The target is a putative anti-sigma-factor antagonist from Alphaproteobacteria, and the sequence used here may cover only one domain of the protein.

Target sequence: MSITLSVQSAGNVATVVVRGALTSDTQTAFKQQVEPVLSNPSVSKIKLDFSGLQSIEAASSGMLMFLSATAKSKNKSLGVSNANQQVLAVMHKANLGKVLEIA

The site is largely helical. Its middle is hydrophobic, built from the target's M63, M65 and F66, with polar residues such as K31, S73, N95 and K98 around the edges. The binder is a helical miniprotein of 94 residues.

Starting binder: SLLKEYKKEMKEARIAFKKAINVILGIAADSDDPEDKKQGIALFKGLHKFAKANGLEKAMKKALKEVIKEVSKDPKKKRRLEVAKELYKEYFDN

A model of the two together, with the target as the first chain:
């Protein structure tokens, strides 16, 4: 299973549209594609659009927590939108709502 | 050099782990609810699994050491210190 990211920018907001699955096999590719957005000085708000994300392994919650902390260290916000019920359940069980905005 | 690049990457990771660990300790230790401690410990476990899978475990270990040192200076953060030492012993004290 692969993962595909498309980055759309409007001013200081970058929307990252995610398709596929977040697993131990796709986690590195996901992190590598988000890194340029985290490092872009013109970006202050990052929205992960999970509308095309079919599933997430629980182990990927640590990566999302790390990315949220990285964004905060660079004075950026990181949030997630449009996750399906199965992905939301994993994210809720991992308490990610305490460290990033889930809408 | 490759050594210089490696040290820079590890320093940046350590900074991010410190921020994540401080958030986790707030969740686990700043309330009296034992469920909040359980939730914070679960977040720490997930973070450690990520660190191990990505070759960042040493950076995470150093970050927790630094947090313990910083938290030990504040008597109002006694419970954070207790939880942090418990996690260090469980995951990093061989």
């Amino acid at each position: 299973m692969s993962i595909t990211l498309s980055v759309q920018s409007a001013g200081n907001v970058a929307t990252v549209v995610v398709r596929g699955a977040l697993t131990s096999d796709t986690q590195t590719a996901f992190k590598q594609q988000v890194e340029p957005v985290l490092s872009n000085p013109s970006v202050s708000k990052i929205k992960l659009d999970f509308s095309g994300l079919q599933s997430i392994e629980a182990a990927s919650s640590g990566m999302l927590m790390f990315l949220s902390a990285t964004a905060k260290s660079k004075n950026k916000s990181l949030g997630v939108s449009n996750a399906n019920q199965q992905v939301l359940a994993v994210m809720h069980k991992a308490n990610l709502g305490k460290v990033l905005e889930i809408a | 050099s490759l050594l210089k690049e490696y040290k820079k990457e590890m320093k940046e990771a350590r900074i991010a782990f410190k921020k994540a660990i401080n958030v986790i300790l707030g969740i686990a230790a700043d309330s009296d609810d034992p469920e909040d401690k359980k939730q914070g410990i679960a977040l720490f476990k997930g973070l450690h699994k990520f660190a191990k899978a990505n070759g960042l475990e040493k950076a995470m270990k150093k970050a927790l050491k630094e947090v313990i040192k910083e938290v030990s200076k504040d008597p109002k953060k006694k419970r954070r210190l207790e939880v942090a030492k418990e996690l260090y012993k469980e995951y990093f004290d061989n």

At the start, binder helix 1 sets A13, A16 and F17 against target F66, A20, V23 and I24 against target M65, and K19 against target S73. From helix 2, L43 meets target M65 and A94, while F50 meets target K31, M63 and F66.

All structures and effects on binding described here come from a prediction model, not from laboratory tests. Each mutant is built on, and compared with, the best design so far, called the reference. Substitutions are always in the binder.

## Mutant 1: A13D

If A13D goes ahead, the reference is predicted to be roughly matched as a binder. The helix 1 alanine rests on target F66, whereas the aspartate only grazes it. The binder shifts, losing the contacts of its A20 with target M65 and its F50 with target K31. In exchange, binder D36 forms a salt bridge with target K98, binder Q39 meets the same lysine, and binder L43 reaches target V99. These gains may offset the losses. The starting design remains the reference.

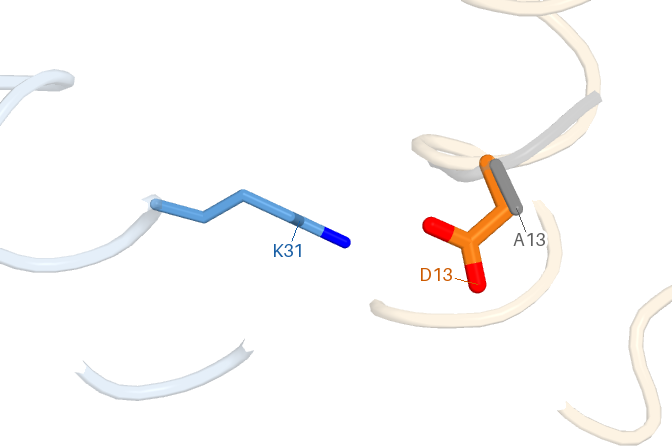
A13D near target K31, with the old binder laid onto the new pose; in close-ups the old side chain is gray, the new one orange and target residues blue. These views use one predicted model apiece and draw its polar contacts as dashes; the description keeps to bonds found in a majority of the models.

## Mutant 2: F17H, Q39E, F50W

Following F17H, Q39E and F50W, predicted affinity falls far below that of the reference. No reliable pose emerges, so the new contacts are unknown. Binder F17 and F50 both lie on target F66, while binder Q39 only brushes target N95. A more polar histidine or a bulkier tryptophan could disturb the aromatic packing, but no one substitution can be blamed. The mutant is dropped.

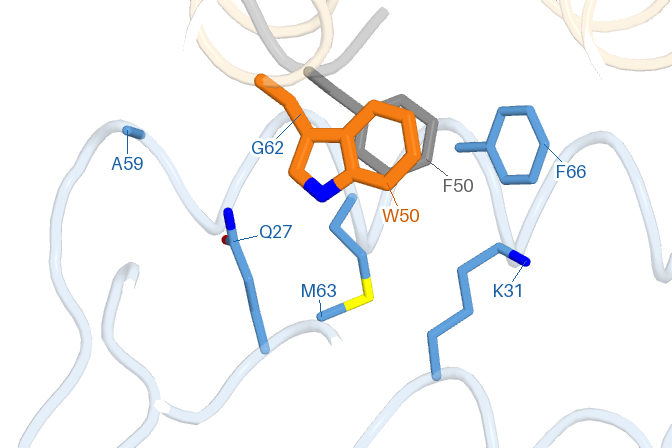
F50W with target Q27, K31, A59, G62, M63 and F66.

## Mutant 3: A16L, I27Q

Relative to the reference, A16L with I27Q greatly weakens the modelled association. Again the binder has no dependable placement. In helix 1, A16 sits against target F66 and I27 just reaches target K98. Leucine may be too large for the space that alanine occupies, although the polar glutamine could also contribute. Neither is kept.

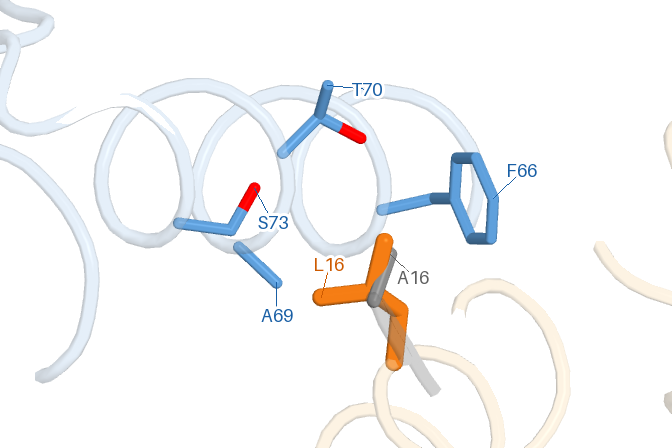
A16L with target F66, A69, T70 and S73.

## Mutant 4: A53S, V71S

With the reference as the baseline, A53S and V71S raise predicted affinity by a large margin. Neither position, in binder helices 2 and 3 respectively, holds a steady target contact before or after. The only addition lies elsewhere, between binder K19 and target K72, so the contacts do little to explain a gain this large. Both serines go forward in the new reference.

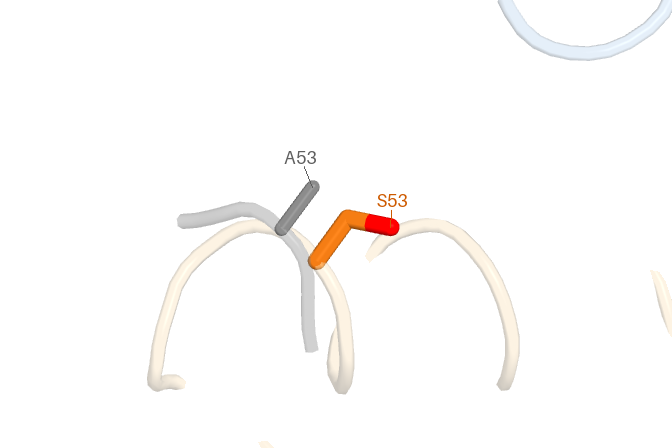
A53S, with no target residue close enough to be drawn.

## Mutant 5: L47V, N54L

Once L47V and N54L are introduced, the design is expected to bind far more weakly. It no longer settles into a credible pose. Both positions are in helix 2, where L47 lies against target M65 and N54 skims target Q27 and K31. Valine is shorter and less suited to a helix, while leucine at 54 brings a nonpolar group to a polar edge. Either could matter, and the reference stands.

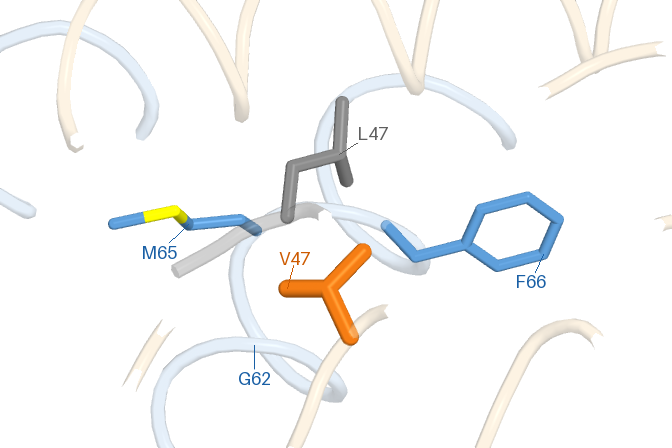
L47V with target G62, M65 and F66.

## Mutant 6: D36N, L43A, L47F

If D36N, L43A and L47F go ahead, the reference is predicted to remain much the better binder. Binder L43 spans target M65, N95 and V99, but alanine merely skirts target A58, A59 and S61. Phenylalanine at 47 leaves target M65 for G62, M63 and F66, and position 36 trades a faint contact with target K98 for one with K93.

In the shifted pose, binder V23 gains target M65 and binder I27 gains target A94 and N95, but helix 1 loses target T70, K72 and S73. Shrinking one leucine and enlarging the next plausibly reseats the whole binder. All three are discarded.

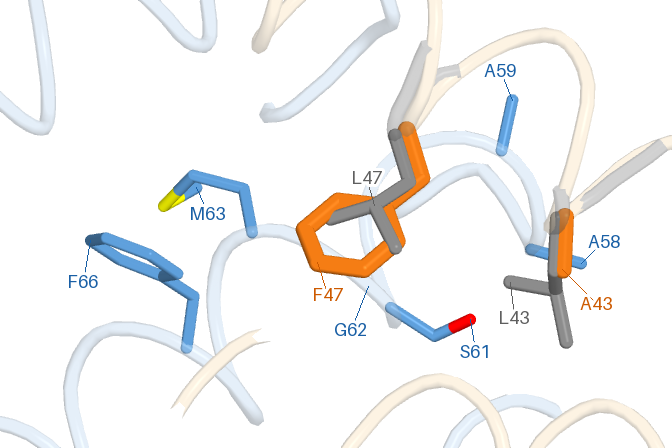
L47F and L43A with target A58, A59, S61, G62, M63 and F66, the old binder laid onto the new pose.

## Mutant 7: Q39M, L43F

Following Q39M and L43F, computed affinity decreases sharply against the reference. Binder Q39 lies against target N95 and hydrogen-bonds to target K98, while methionine meets target K93 instead. Phenylalanine at 43 keeps target M65 but exchanges N95 and V99 for A58, S61 and A94. The binder moves, and despite some new packing, helix 1 again lets go of target T70, K72 and S73. Together with mutant 6, this suggests that leucine's size at 43 helps set the pose, though neither mutant isolates it. The reference is unchanged.

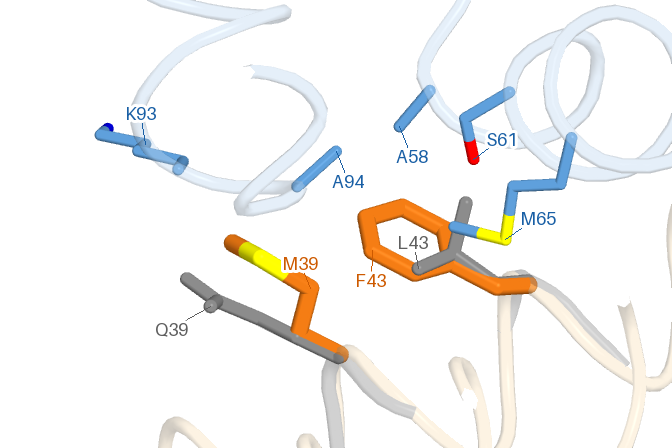
L43F and Q39M with target A58, S61, M65, K93 and A94, the old binder laid onto the new pose.

## Mutant 8: F50N

Relative to the reference, F50N substantially weakens the predicted association. The phenylalanine covers target K31, G62, M63 and F66, of which asparagine keeps only M63. The pose shifts as well. Binder Q39 moves from target N95 to K93, and binder K19 and I27 lose target S73 and K98, respectively. Because this substitution comes alone, the loss belongs to position 50, where a small polar amide probably cannot cover the hydrophobic patch. It is not retained.

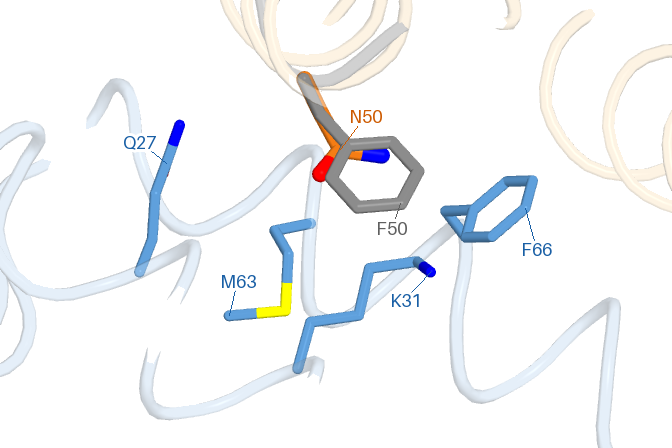
F50N with target Q27, K31, M63 and F66, the old binder laid onto the new pose.

## Mutant 9: A13D

With the serine-bearing reference as the baseline, A13D lowers predicted affinity steeply. As in mutant 1, alanine's packing on target F66 dwindles to a marginal touch, but this time no shift or new contact accompanies it. A carboxylate beside an aromatic ring is costly to shield from water, and here nothing appears to repay that cost. A substitution tolerated in one background can evidently be harmful in another. A13 stays.

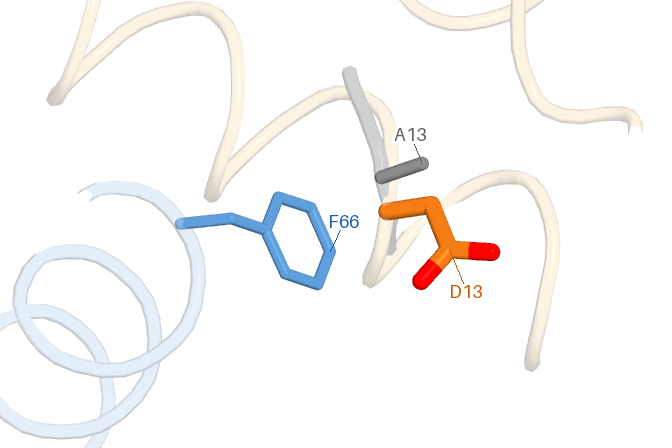
A13D with target F66.

## Mutant 10: D36E, Q39E, N54M

Once D36E, Q39E and N54M are introduced, the design becomes a weaker binder in the model. Position 36 still only grazes target K98, while glutamate at 39 keeps its packing and turns the hydrogen bond to that lysine into a salt bridge. Methionine at 54 rests on target T28 instead of skimming Q27 and K31. Meanwhile, binder A16 loses target A69 and binder F50 loses target K31. The new charge pair apparently does not make up for the other changes, and the mutant is set aside.

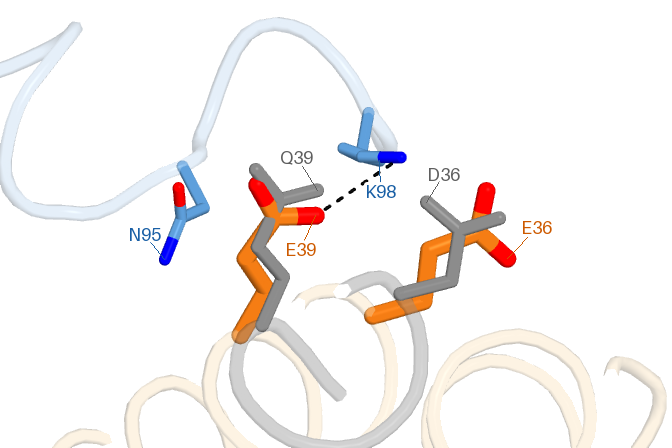
Q39E and D36E with target N95 and K98.

## Mutant 11: Q39A

If Q39A goes ahead, the reference is predicted to be outperformed by a wide margin. Alanine gives up the hydrogen bond to target K98 yet still packs against both N95 and K98. One helical turn away, binder D36 now forms a salt bridge with that lysine. A likely reading is that the short, helix-favoring side chain fits closely and leaves the lysine free to pair with the aspartate. This mutant becomes the reference.

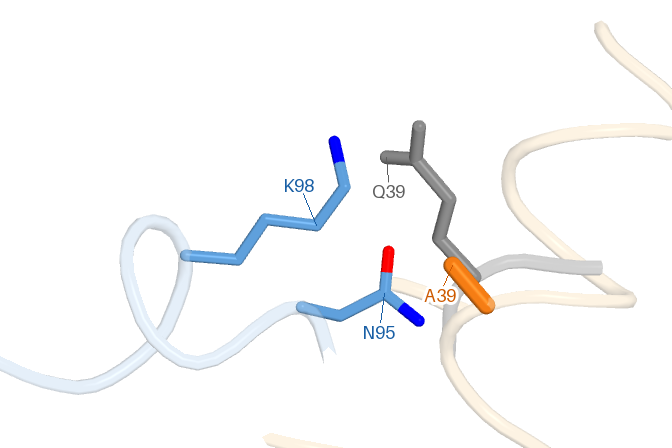
Q39A with target N95 and K98.

## Mutant 12: F17L, A39Q, G46S

Following F17L, A39Q and G46S, predicted affinity decreases relative to the reference. Leucine at 17 still contacts target F66, and glutamine at 39 replaces packing on target N95 and K98 with a hydrogen bond to N95. Binder G46 hardly meets target S61 and G62, whereas serine hydrogen-bonds to S61 and to the backbone of A59 and G62.

Binder A20 gains target M65, but binder L47 slips from M65 to G62, and binder V23 and L43 both lose target V99. The added hydrogen bonds seem not to compensate, and undoing Q39A may by itself account for the decline. None is adopted.

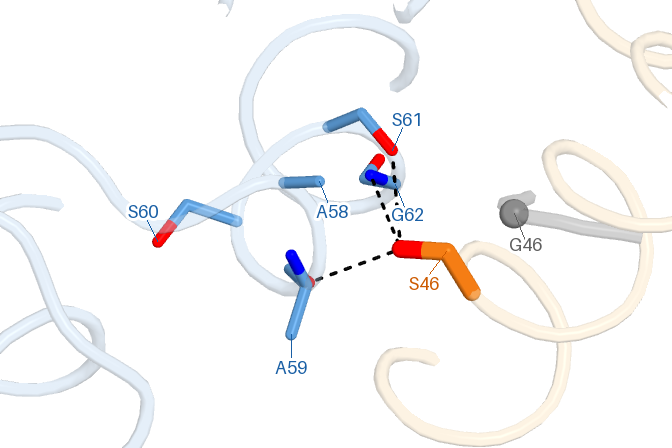
G46S with target A58, A59, S60, S61 and G62.

## Mutant 13: A39M, F50E, L56E

Relative to the reference, A39M, F50E and L56E severely weaken the computed association. No trustworthy pose remains. The mutant puts a long side chain where alanine fits against target N95 and K98. It also puts charges at 50, which covers target M63 and F66, and at 56 in helix 3, on the fringe of F66. Given mutant 8, F50E is a reasonable suspect, though it is not tested alone. The reference holds.

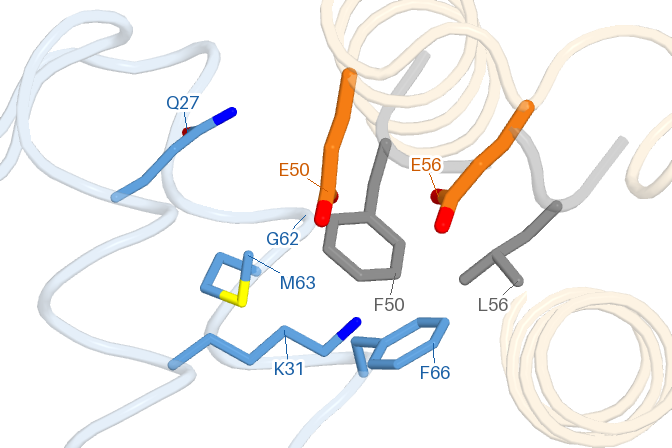
F50E and L56E with target Q27, K31, G62, M63 and F66.

## Mutant 14: K19I, V23K, F50I

With the reference as the baseline, K19I, V23K and F50I raise predicted affinity. Isoleucine at 19 keeps target K72 and S73, adds A69, and removes a positive charge next to the target's lysine. Lysine at 23 lies on target V99 as valine did, presumably through its aliphatic stem.

Isoleucine at 50 retains target G62 and M63, releases K31 and F66, and gains S60. Nearby, binder S53 now hydrogen-bonds to target Q27, and binder N54 to target T28. A more compact hydrophobic residue may let this end of helix 2 come closer, but the credit cannot be divided. All three enter the reference.

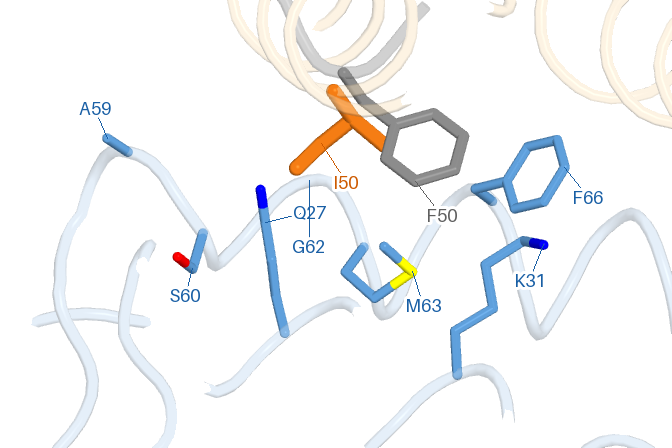
F50I with target Q27, K31, A59, S60, G62, M63 and F66.

## Mutant 15: E12L, I50L

Once E12L and I50L are introduced, the design is predicted to bind more weakly. Binder E12 in helix 1 sits near the like-charged target E35, and leucine removes that pairing without making a steady contact of its own. Leucine at 50 keeps target G62 and M63 but swaps S60 for F66. Since relieving repulsion would ordinarily help, the changed shape at 50 may be responsible, although the two are not separated. Both are left out.

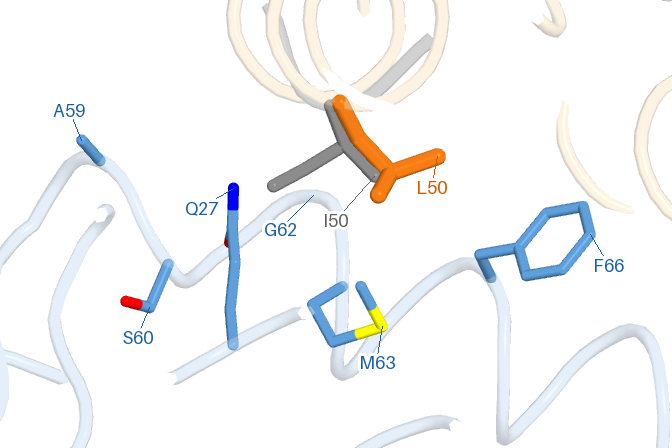
I50L with target Q27, A59, S60, G62, M63 and F66.

## Mutant 16: A20I, L43E

If A20I and L43E go ahead, the reference is expected to be by far the better binder. The model cannot place this mutant with confidence. Binder A20 lies just within reach of target M65 and A69, where isoleucine might crowd the interface. Glutamate at 43 puts a charge where leucine meets target M65, N95 and V99, which is probably costly too. The reference is kept.

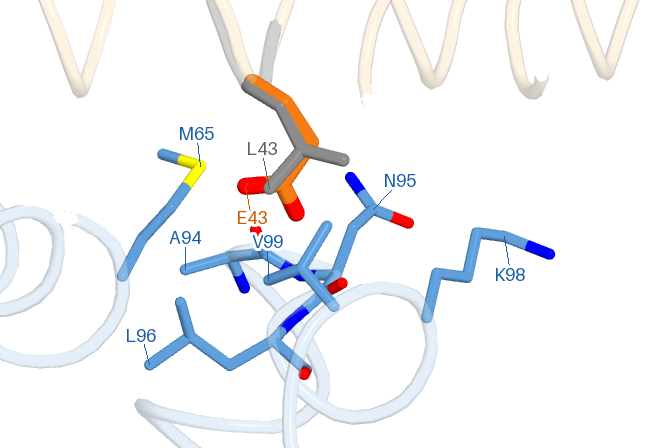
L43E with target M65, A94, N95, L96, K98 and V99, the mutant laid onto the earlier design's pose.

## What the target asks of a binder

The best design is mutant 14, which carries K19I, V23K, Q39A, F50I, A53S and V71S. It is predicted to bind far better than the starting design, and its interface is modelled with confidence.

Final binder: SLLKEYKKEMKEARIAFKIAINKILGIAADSDDPEDKKAGIALFKGLHKIAKSNGLEKAMKKALKEVIKESSKDPKKKRRLEVAKELYKEYFDN

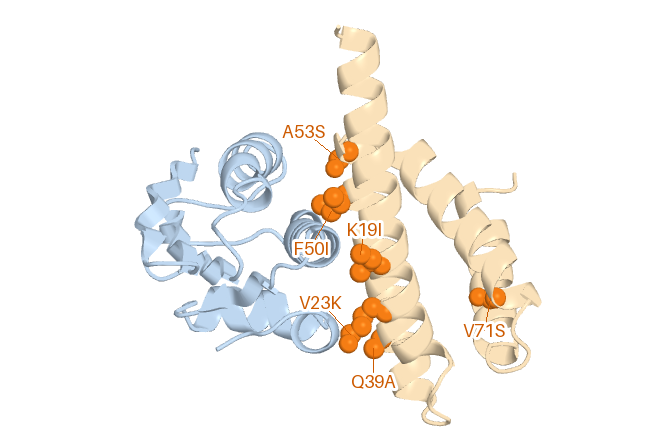
The whole final complex, with the target pale blue, the binder pale orange and side chains that differ from the start as orange spheres.

The predictions favor nonpolar side chains of well-matched size over the target's hydrophobic middle. Binder A16, F17 and L47 cover target F66, and binder I24, L43 and L47 cover target M65. Position 50 needs a hydrophobic residue against target G62 and M63, with isoleucine in the best design. Leucine appears to suit 43 and 47, and alanine 16 and 20, although their replacements all come with other substitutions.

At the edges, the clearest preference is alanine over glutamine at binder position 39, accompanied by a salt bridge from binder D36 to target K98. The best design also sets binder I19 against target A69, K72 and S73, K23 against target V99, and I27 against target K98. Binder E9 pairs with target K31, while binder S53 and N54 hydrogen-bond to target Q27 and T28.

The predictions argue against polar or charged residues at binder position 50, aspartate at 13 in the improved background, and probably any marked change of size or charge at 43. They also give little reward for extra hydrogen bonds or salt bridges that come at the expense of packing.